A binder to a site made of strands and loops has a mixed chemical problem to solve. The site on this target, a SHOCT domain-containing protein, sets charged and aromatic side chains beside exposed backbone, and a binder must make up for the water it displaces from any polar group.

The target sequence was: MQLKKQNIPNMKKLFSIIVLLNSTTFFAQTADYGKIRKGKETFTEYISKNGDLIKVGDTLIIGRSLDADGFRFINQNGEKMYVGYEGKKYIPTKIQSHGKEKTGISIWLRSKSFGQYSIDIDYENALSTGEIINPKGRLTKEQAINKLKEKKELLDLQIITQEEYDRIKEEMVKYIN

The starting design, a helical minibinder of 73 residues, was: MTVDDLDDAQVERKVGQLFQILDPPEQYNFRNARDAYAKQNGGVVDVAVLRDAMRQFLVTYWEDEDAEAFLRS

Co-folded model of the target and the binder:
């Protein structure tokens, strides 16, 4: 057998076998914002309010806490998560609904990414307040405003140029208007 | 059966049992309700605060039949 002369066909067969083996245990279960009717349901994907698709296994970033004493919409073992987690990667391992239709259903991301305690995120509220960042998703209006404020300070300190600031401003205005 | 059918000792027992079976997001939601009622009660968590918090939590987050089954157990 001359593996060097026929690698591409063999790799495609091997990839197909690996994908088949990994795909035999689960189907995607997708929650869609506004269409979830029951709490305590588990999903592998979530189509969020702004249309972004969030999957188990995606990498999100912990943003800045809304409150001085901890995160308002992210909890660690059922309590406010400590502010020291700003900037860390968060990888959800479960997506779950909570509440009931009459009183409102929220979607929570869940993970033990930082140790033995679950880190759980009320996604829509955490996203809208900047406590969680989806680096591949669209920005909220408030996130875009905050980014502009930060970059304006860098411009005033002459760390970035006017050209750099103007490019950032042009991009962020799309989310503000 | 509702939370208002329980006496004070039963309320304390059921709140303890509730925390044993809640997962962390549910524990957080219950703590928020408790803290809100405690704030109205001078920052004191007494059995009346626990009763109000458990009532609000079960009404808000659990189906009525699940809440009733829990309270009867």
């Amino acid at each position: 057998m001359q593996l060097k002369k026929q690698n591409i066909p063999n790799m495609k067969k091997l990839f197909s076998i690996i994908v088949l083996l990994n795909s035999t245990t689960f189907f995607a279960q997708t929650a869609d914002y506004g269409k979830i009717r029951k709490g305590k349901e588990t999903f592998t994907e979530y189509i969020s309010k702004n249309g972004d698709l969030i999957k188990v296994g995606d990498t999100l970033i912990i943003g800045r806490s809304l409150d001085a004493d901890g995160f308002r919409f992210i909890n660690q073992n059922g309590e406010k998560m400590y502010v020291g987690y700003e900037g860390k990667k968060y990888i959800p391992t479960k997506i779950q609904s909570h509440g009931k239709e009459k009183t409102g259903i929220s979607i929570w991301l869940r993970s033990k990414s930082f140790g033995q305690y679950s880190i759980d995120i009320d996604y829509e509220n955490a996203l809208s307040t900047g406590e969680i960042i989806n680096p591949k998703g669209r920005l909220t209006k408030e996130q875009a405003i905050n980014k502009l404020k930060e970059k304006k300070e860098l411009l005033d300190l002459q760390i970035i140029t006017q050209e750099e600031y103007d490019r950032i401003k042009e991009e962020m205005v799309k989310y503000i208007n | 059966m509702t939370v208002d059918d329980l006496d004070d000792a039963q309320v304390e027992r059921k709140v303890g049992q509730l925390f044993q079976i809640l997962d962390p997001p549910e524990q957080y939601n219950f703590r928020n309700a408790r803290d809100a009622y405690a704030k109205q009660n001078g920052g004191v968590v007494d059995v009346a605060v626990l009763r109000d918090a458990m009532r609000q939590f079960l009404v808000t987050y659990w189906e009525d039949e699940d809440a009733e089954a829990f309270l009867r157990s």

Every binding effect described here, like every structure, is a computed prediction rather than a measurement. Each variant was made from, and compared with, the best design so far, called the parent. Substitutions were always in the binder.

P24→N + Y28→W, both in helix 2, made the modelled interaction weaker. One exchanged a rigid ring for a polar amide, and the other enlarged an aromatic side chain. Neither this variant nor the starting design could be placed reliably on the target, so contacts could not explain the difference. The starting design remained the parent.

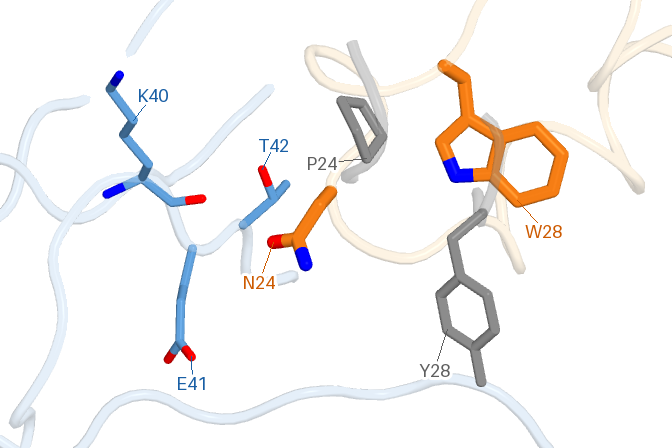
P24→N + Y28→W near target K40, E41 and T42, with the old binder laid onto the new pose (old side chains gray, new ones orange, target residues blue). Dashes in these pictures mark polar contacts in a single prediction; a bond that most other predictions lack is treated as absent in the text.

With Y61→M, in helix 3, the binder was predicted to bind more tightly. It now took up a defined position, with M61 resting against target H98 and G99. Methionine is slender and flexible, and may have fitted this spot more easily than a stiff tyrosine ring. This variant became the parent.

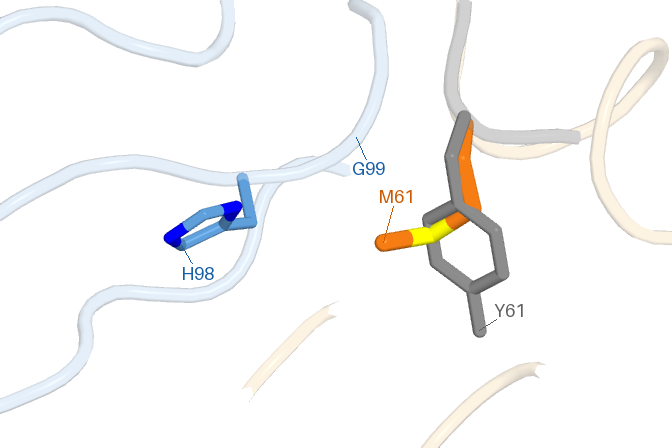
Y61→M beside target H98 and G99.

E26→R, in helix 2, left the modelled interaction far weaker. The parent's glutamate had lain against target K40 and H98, forming a salt bridge with the lysine. Arginine would bring a positive charge to that same lysine, a likely reason why the variant had no dependable placement.

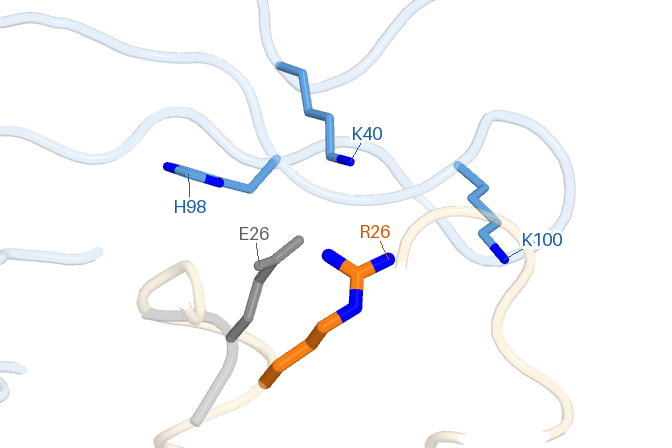
E26→R with target K40, H98 and K100.

The variant carrying E63→H, in the loop after helix 3, was predicted to bind much more weakly. E63 had only grazed target K100, yet without it the binder's position became uncertain. So slight a contact explained little, although opposite charges attract across a gap and the glutamate may have helped in that way.

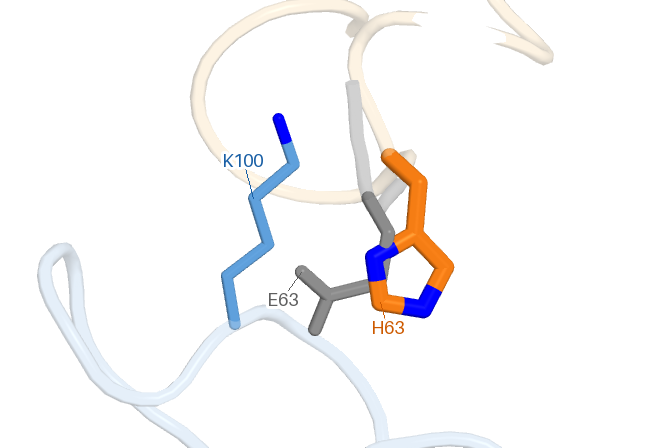
E63→H near target K100.

Q27→N + M61→I weakened the modelled interaction greatly. Q27, in helix 2, had just reached target N77 and G78, while M61 had leaned on target H98 and G99. No clear binding mode survived. Either the shorter amide or the stiffer, branched isoleucine could have been responsible.

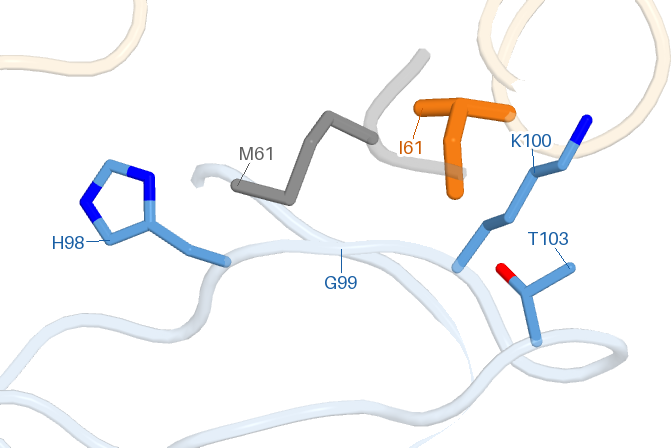
M61→I laid onto the parent's pose, with target H98, G99, K100 and T103.

Q27→I left predicted binding about the same. Isoleucine settled against target G78, replacing glutamine's faint contacts with target N77 and G78, and binder D23 gained a contact with target R110. The amide at position 27 thus seemed dispensable, but the substitution brought no clear benefit and was not kept.

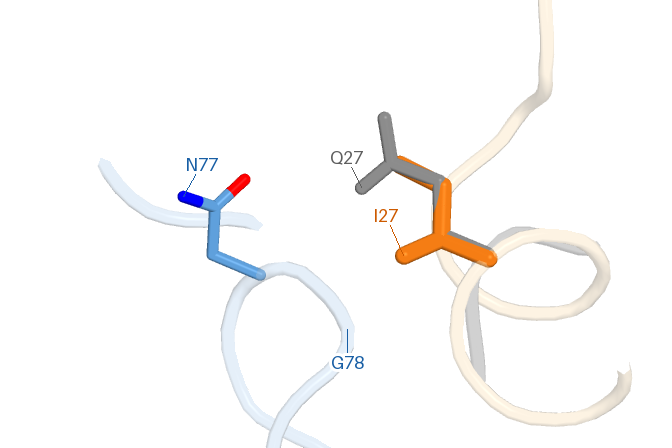
Q27→I beside target N77 and G78.

P24→G + Y28→F made the modelled interaction far stronger. P24 had rested on target N77, whereas G24 made a backbone hydrogen bond to target N75. Y28 had hydrogen-bonded to the backbone of target R72 and touched R72, N75 and G78; F28 instead nestled among target F73, I74, N75, E79, K80 and W108. Binder D23 also came against target R110, and binder R31 against target G78.

Replacing proline removes bulk and frees a backbone NH, which may have let the helix approach more closely. Phenylalanine, with no hydroxyl to satisfy, is easier to bury among nonpolar groups. Neither substitution was tested alone, so the credit could not be divided, and both passed into the new parent.

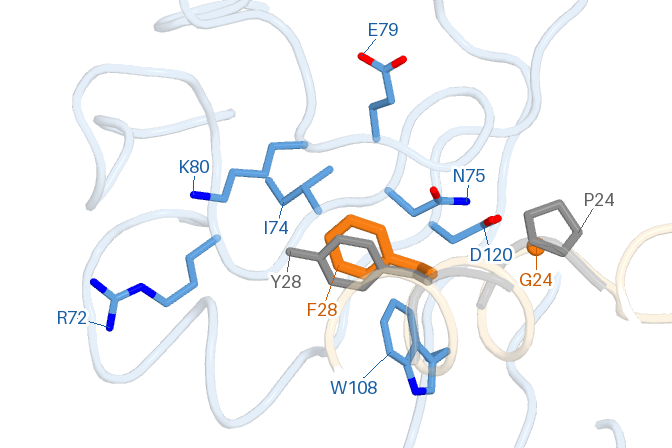
P24→G + Y28→F among target R72, I74, N75, E79, K80, W108 and D120.

After G24→Q + W62→E, the binder was predicted to bind much more weakly. Both original residues had made backbone hydrogen bonds, G24 to target N75 and W62, in the loop after helix 3, to target K100. The variant had no trustworthy pose. Glutamine may have crowded a close approach, or losing tryptophan may have reshaped the loop.

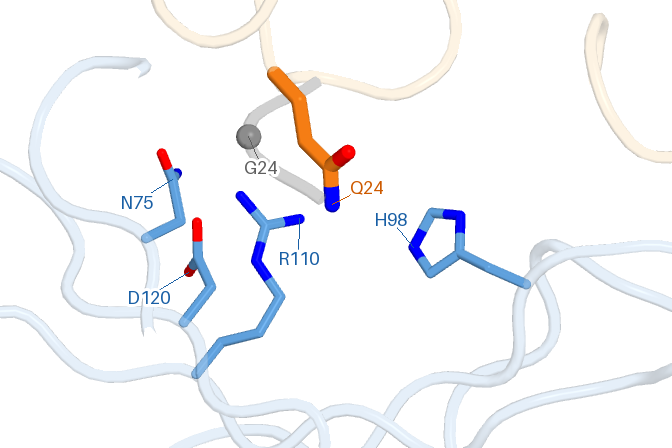
G24→Q laid onto the parent's pose, with target N75, H98, R110 and D120.

P25→N, in helix 2, produced a far weaker modelled interaction. The proline had sat against H98, W108, R110 and D120 on the target's strands, and asparagine left the binder without a defined seat. A compact nonpolar ring probably suited the aromatic surfaces there better than an amide, and its rigidity may also have steadied the start of the helix.

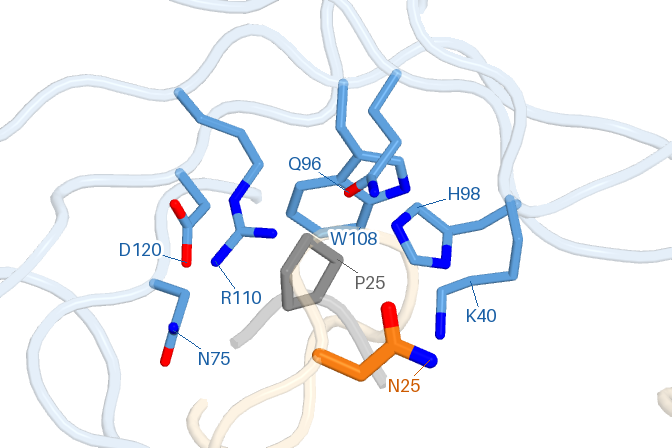
P25→N laid onto the parent's pose, with target residues including H98, W108, R110 and D120.

Combining R31→Y + W62→E sharply weakened the modelled interaction. R31, in helix 2, had touched target G78, and the backbone of W62 had bonded to target K100, but the variant could not be positioned with confidence. W62→E had now appeared in two large losses, which cast suspicion on it without clearing either partner.

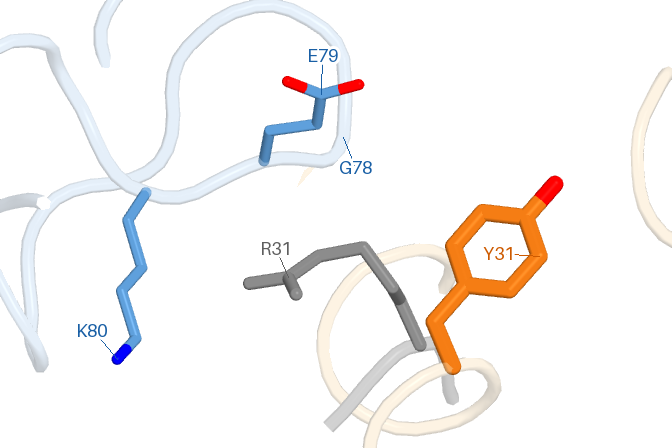
R31→Y near target G78, E79 and K80.

E63→W gave a design predicted to bind far more weakly. The glutamate's glancing contact with target K100 gave way to an unresolved binding mode. Since histidine had also fared badly here, loss of the negative charge was a plausible common cause, though a poor fit for rings was also possible.

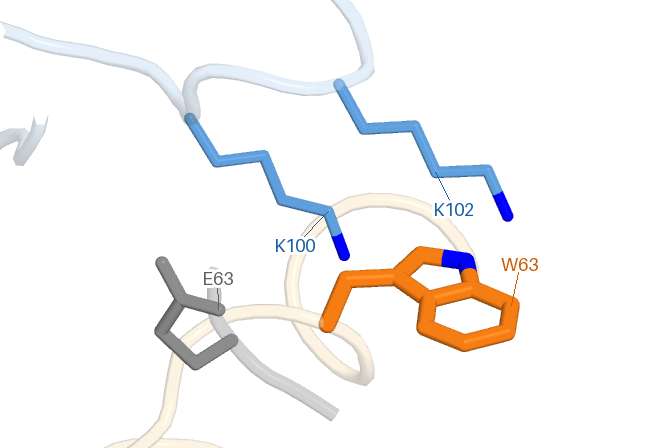
E63→W laid onto the parent's pose, with target K100 and K102.

With D23→F + M61→V, the modelled interaction became much weaker. D23, in the loop before helix 2, had formed a salt bridge with target R110, which phenylalanine cannot do. Valine, short and branched next to the backbone, may have failed to reach target H98 and G99 as methionine had. No reliable complex emerged, and the two effects could not be separated.

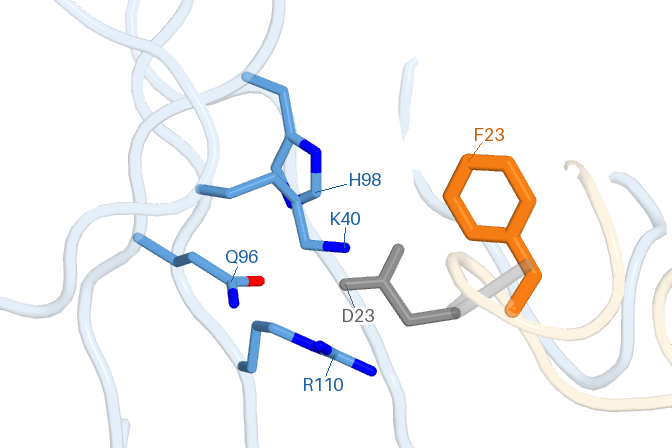
D23→F laid onto the parent's pose, with target K40, Q96, H98 and R110.

R31→N strengthened the modelled interaction. Arginine had simply lain against target G78, whereas asparagine formed a hydrogen bond to that residue's backbone. Glycine leaves its backbone unusually accessible, and a short amide apparently had a suitable reach for it, with less flexibility to give up than arginine. N31 was carried forward in the new parent.

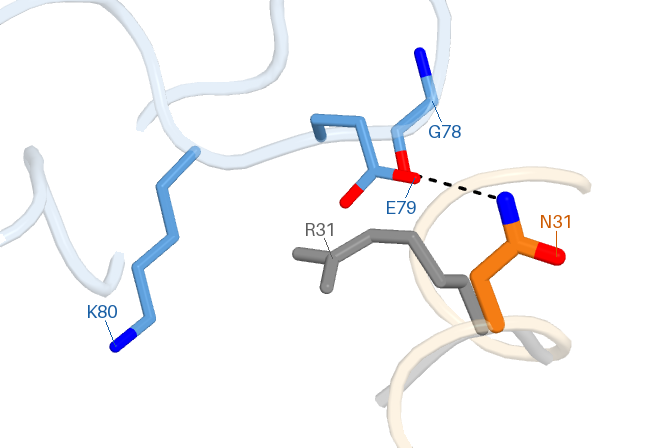
R31→N beside target G78, E79 and K80.

Q27→L made essentially no difference to predicted binding. Leucine touched target G78 as glutamine had, although binder F28 lost its own contact with that glycine. Like isoleucine earlier, it suggested that position 27 tolerated a nonpolar side chain without profiting from it. The parent kept Q27.

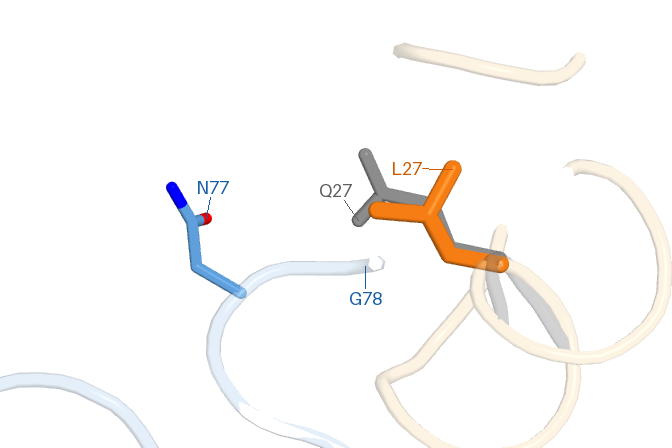
Q27→L beside target N77 and G78.

The E26→F + N31→H variant was predicted to bind much more weakly. H31 preserved the hydrogen bond to the backbone of target G78, and F26 still lay against target K40 and H98, but the salt bridge to K40 was gone. Binder D23 and E63 also lost their packing against target R110 and K100, respectively. The missing charge was a likely cause, though histidine may have contributed.

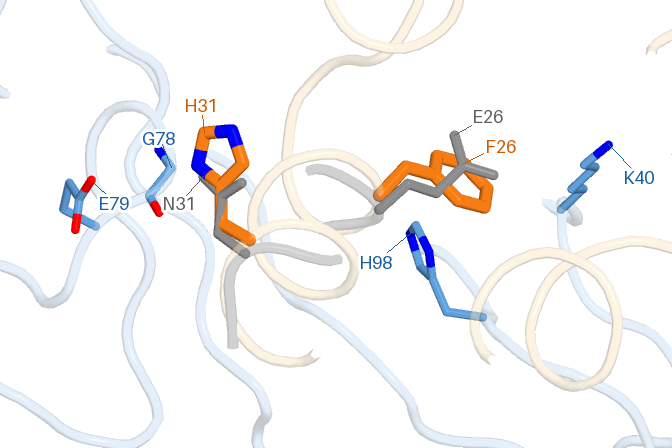
E26→F + N31→H with target K40, G78, E79 and H98.

L58→D + W62→D led to a far weaker modelled interaction. L58, in helix 3, had only brushed target K100, to which the backbone of W62 had bonded. Adding acids near a lysine might look attractive, yet the binder's placement became unreliable. Perhaps the two large hydrophobic side chains had supported the local fold that presented this backbone.

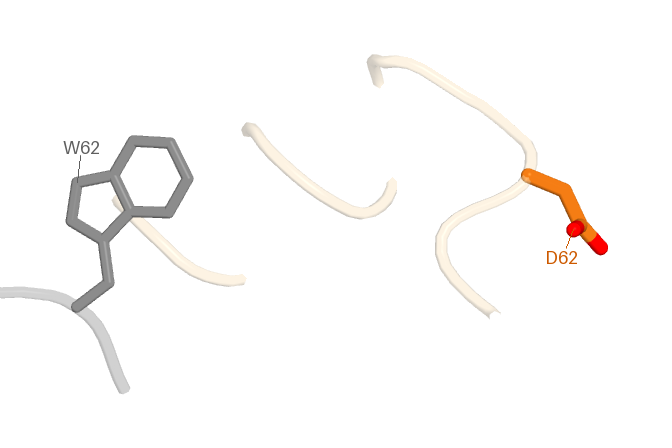
W62→D laid onto the parent's pose, with no target residue close enough to be drawn.

For L58→K + E63→K, the prediction was much weaker binding. L58 had been at the edge of contact with target K100, and E63 had rested against it. The variant had no convincing pose. Two new lysines could have repelled that target lysine, and a cost for replacing E63 would agree with the histidine and tryptophan variants.

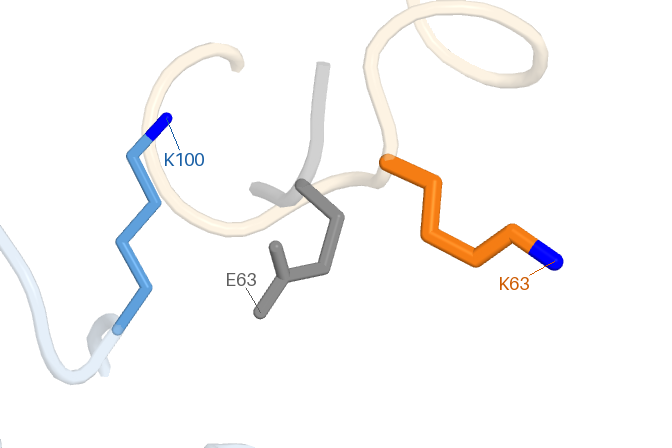
E63→K laid onto the parent's pose, with target K100.

E26→K made the modelled interaction far weaker. Lysine could not reproduce the glutamate's salt bridge to target K40, and the binder no longer had a well-defined position. Arginine, lysine and, in a paired substitution, phenylalanine had all accompanied large losses here, which pointed to a need for negative charge.

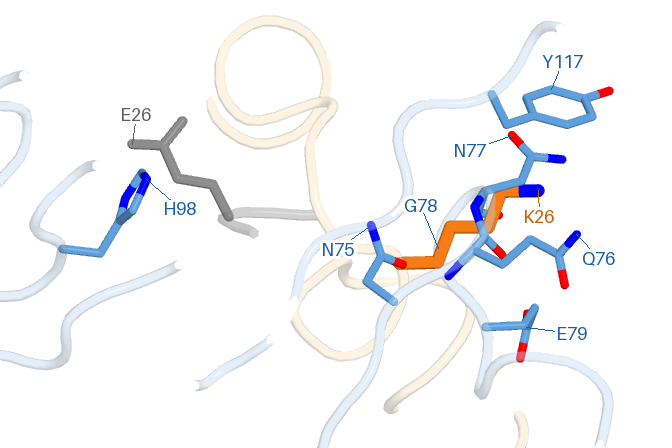
E26→K laid onto the parent's pose, with target N75, Q76, N77, G78, E79, H98 and Y117.

The best design overall carried P24→G + Y28→F + R31→N + Y61→M. It was predicted to bind far more tightly than the starting design, and its interface was modelled with confidence.

Its sequence was: MTVDDLDDAQVERKVGQLFQILDGPEQFNFNNARDAYAKQNGGVVDVAVLRDAMRQFLVTMWEDEDAEAFLRS

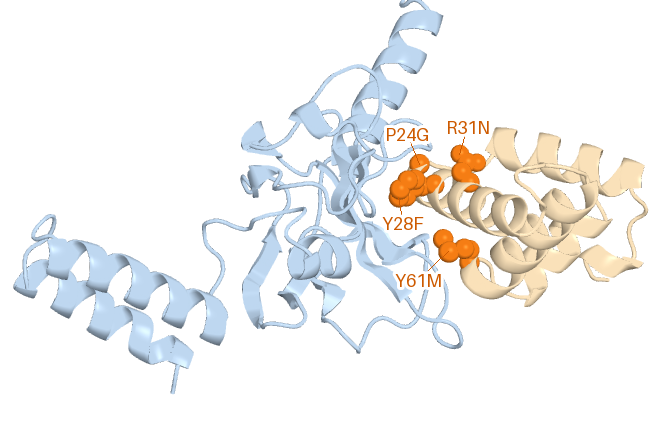
The whole final complex, with the target pale blue, the binder pale orange and the side chains that differ from the start as orange spheres.

The predictions favored a binder that met this target with two patches. In helix 2, they favored glycine at 24 together with phenylalanine at 28, the first bonding to target N75 and the second lying between the target's loop and W108. They also favored proline at 25 against the target's strands and a short amide at 31 for the backbone of target G78, while position 27 accepted glutamine, isoleucine or leucine. In the second patch, a flexible methionine at 61 met target H98, and backbone hydrogen bonds linked binder V59 and W62 to target K100 and binder T60 to target T103.

Around these patches, the preferred design answered the target's positive charges with acids: binder E26 faced K40, binder D23 faced R110, and binder E63 and D64 faced K100. Single substitutions supported this at 26 and 63, whereas D23 was changed only in a pair and D64 was never varied. The predictions argued most clearly against removing or reversing the charge at 26 or 63 and against trading P25 for a polar amide. With less certainty, because the substitutions came in pairs, they also argued against a larger side chain at 24, a branched one at 61, or an acid in place of W62.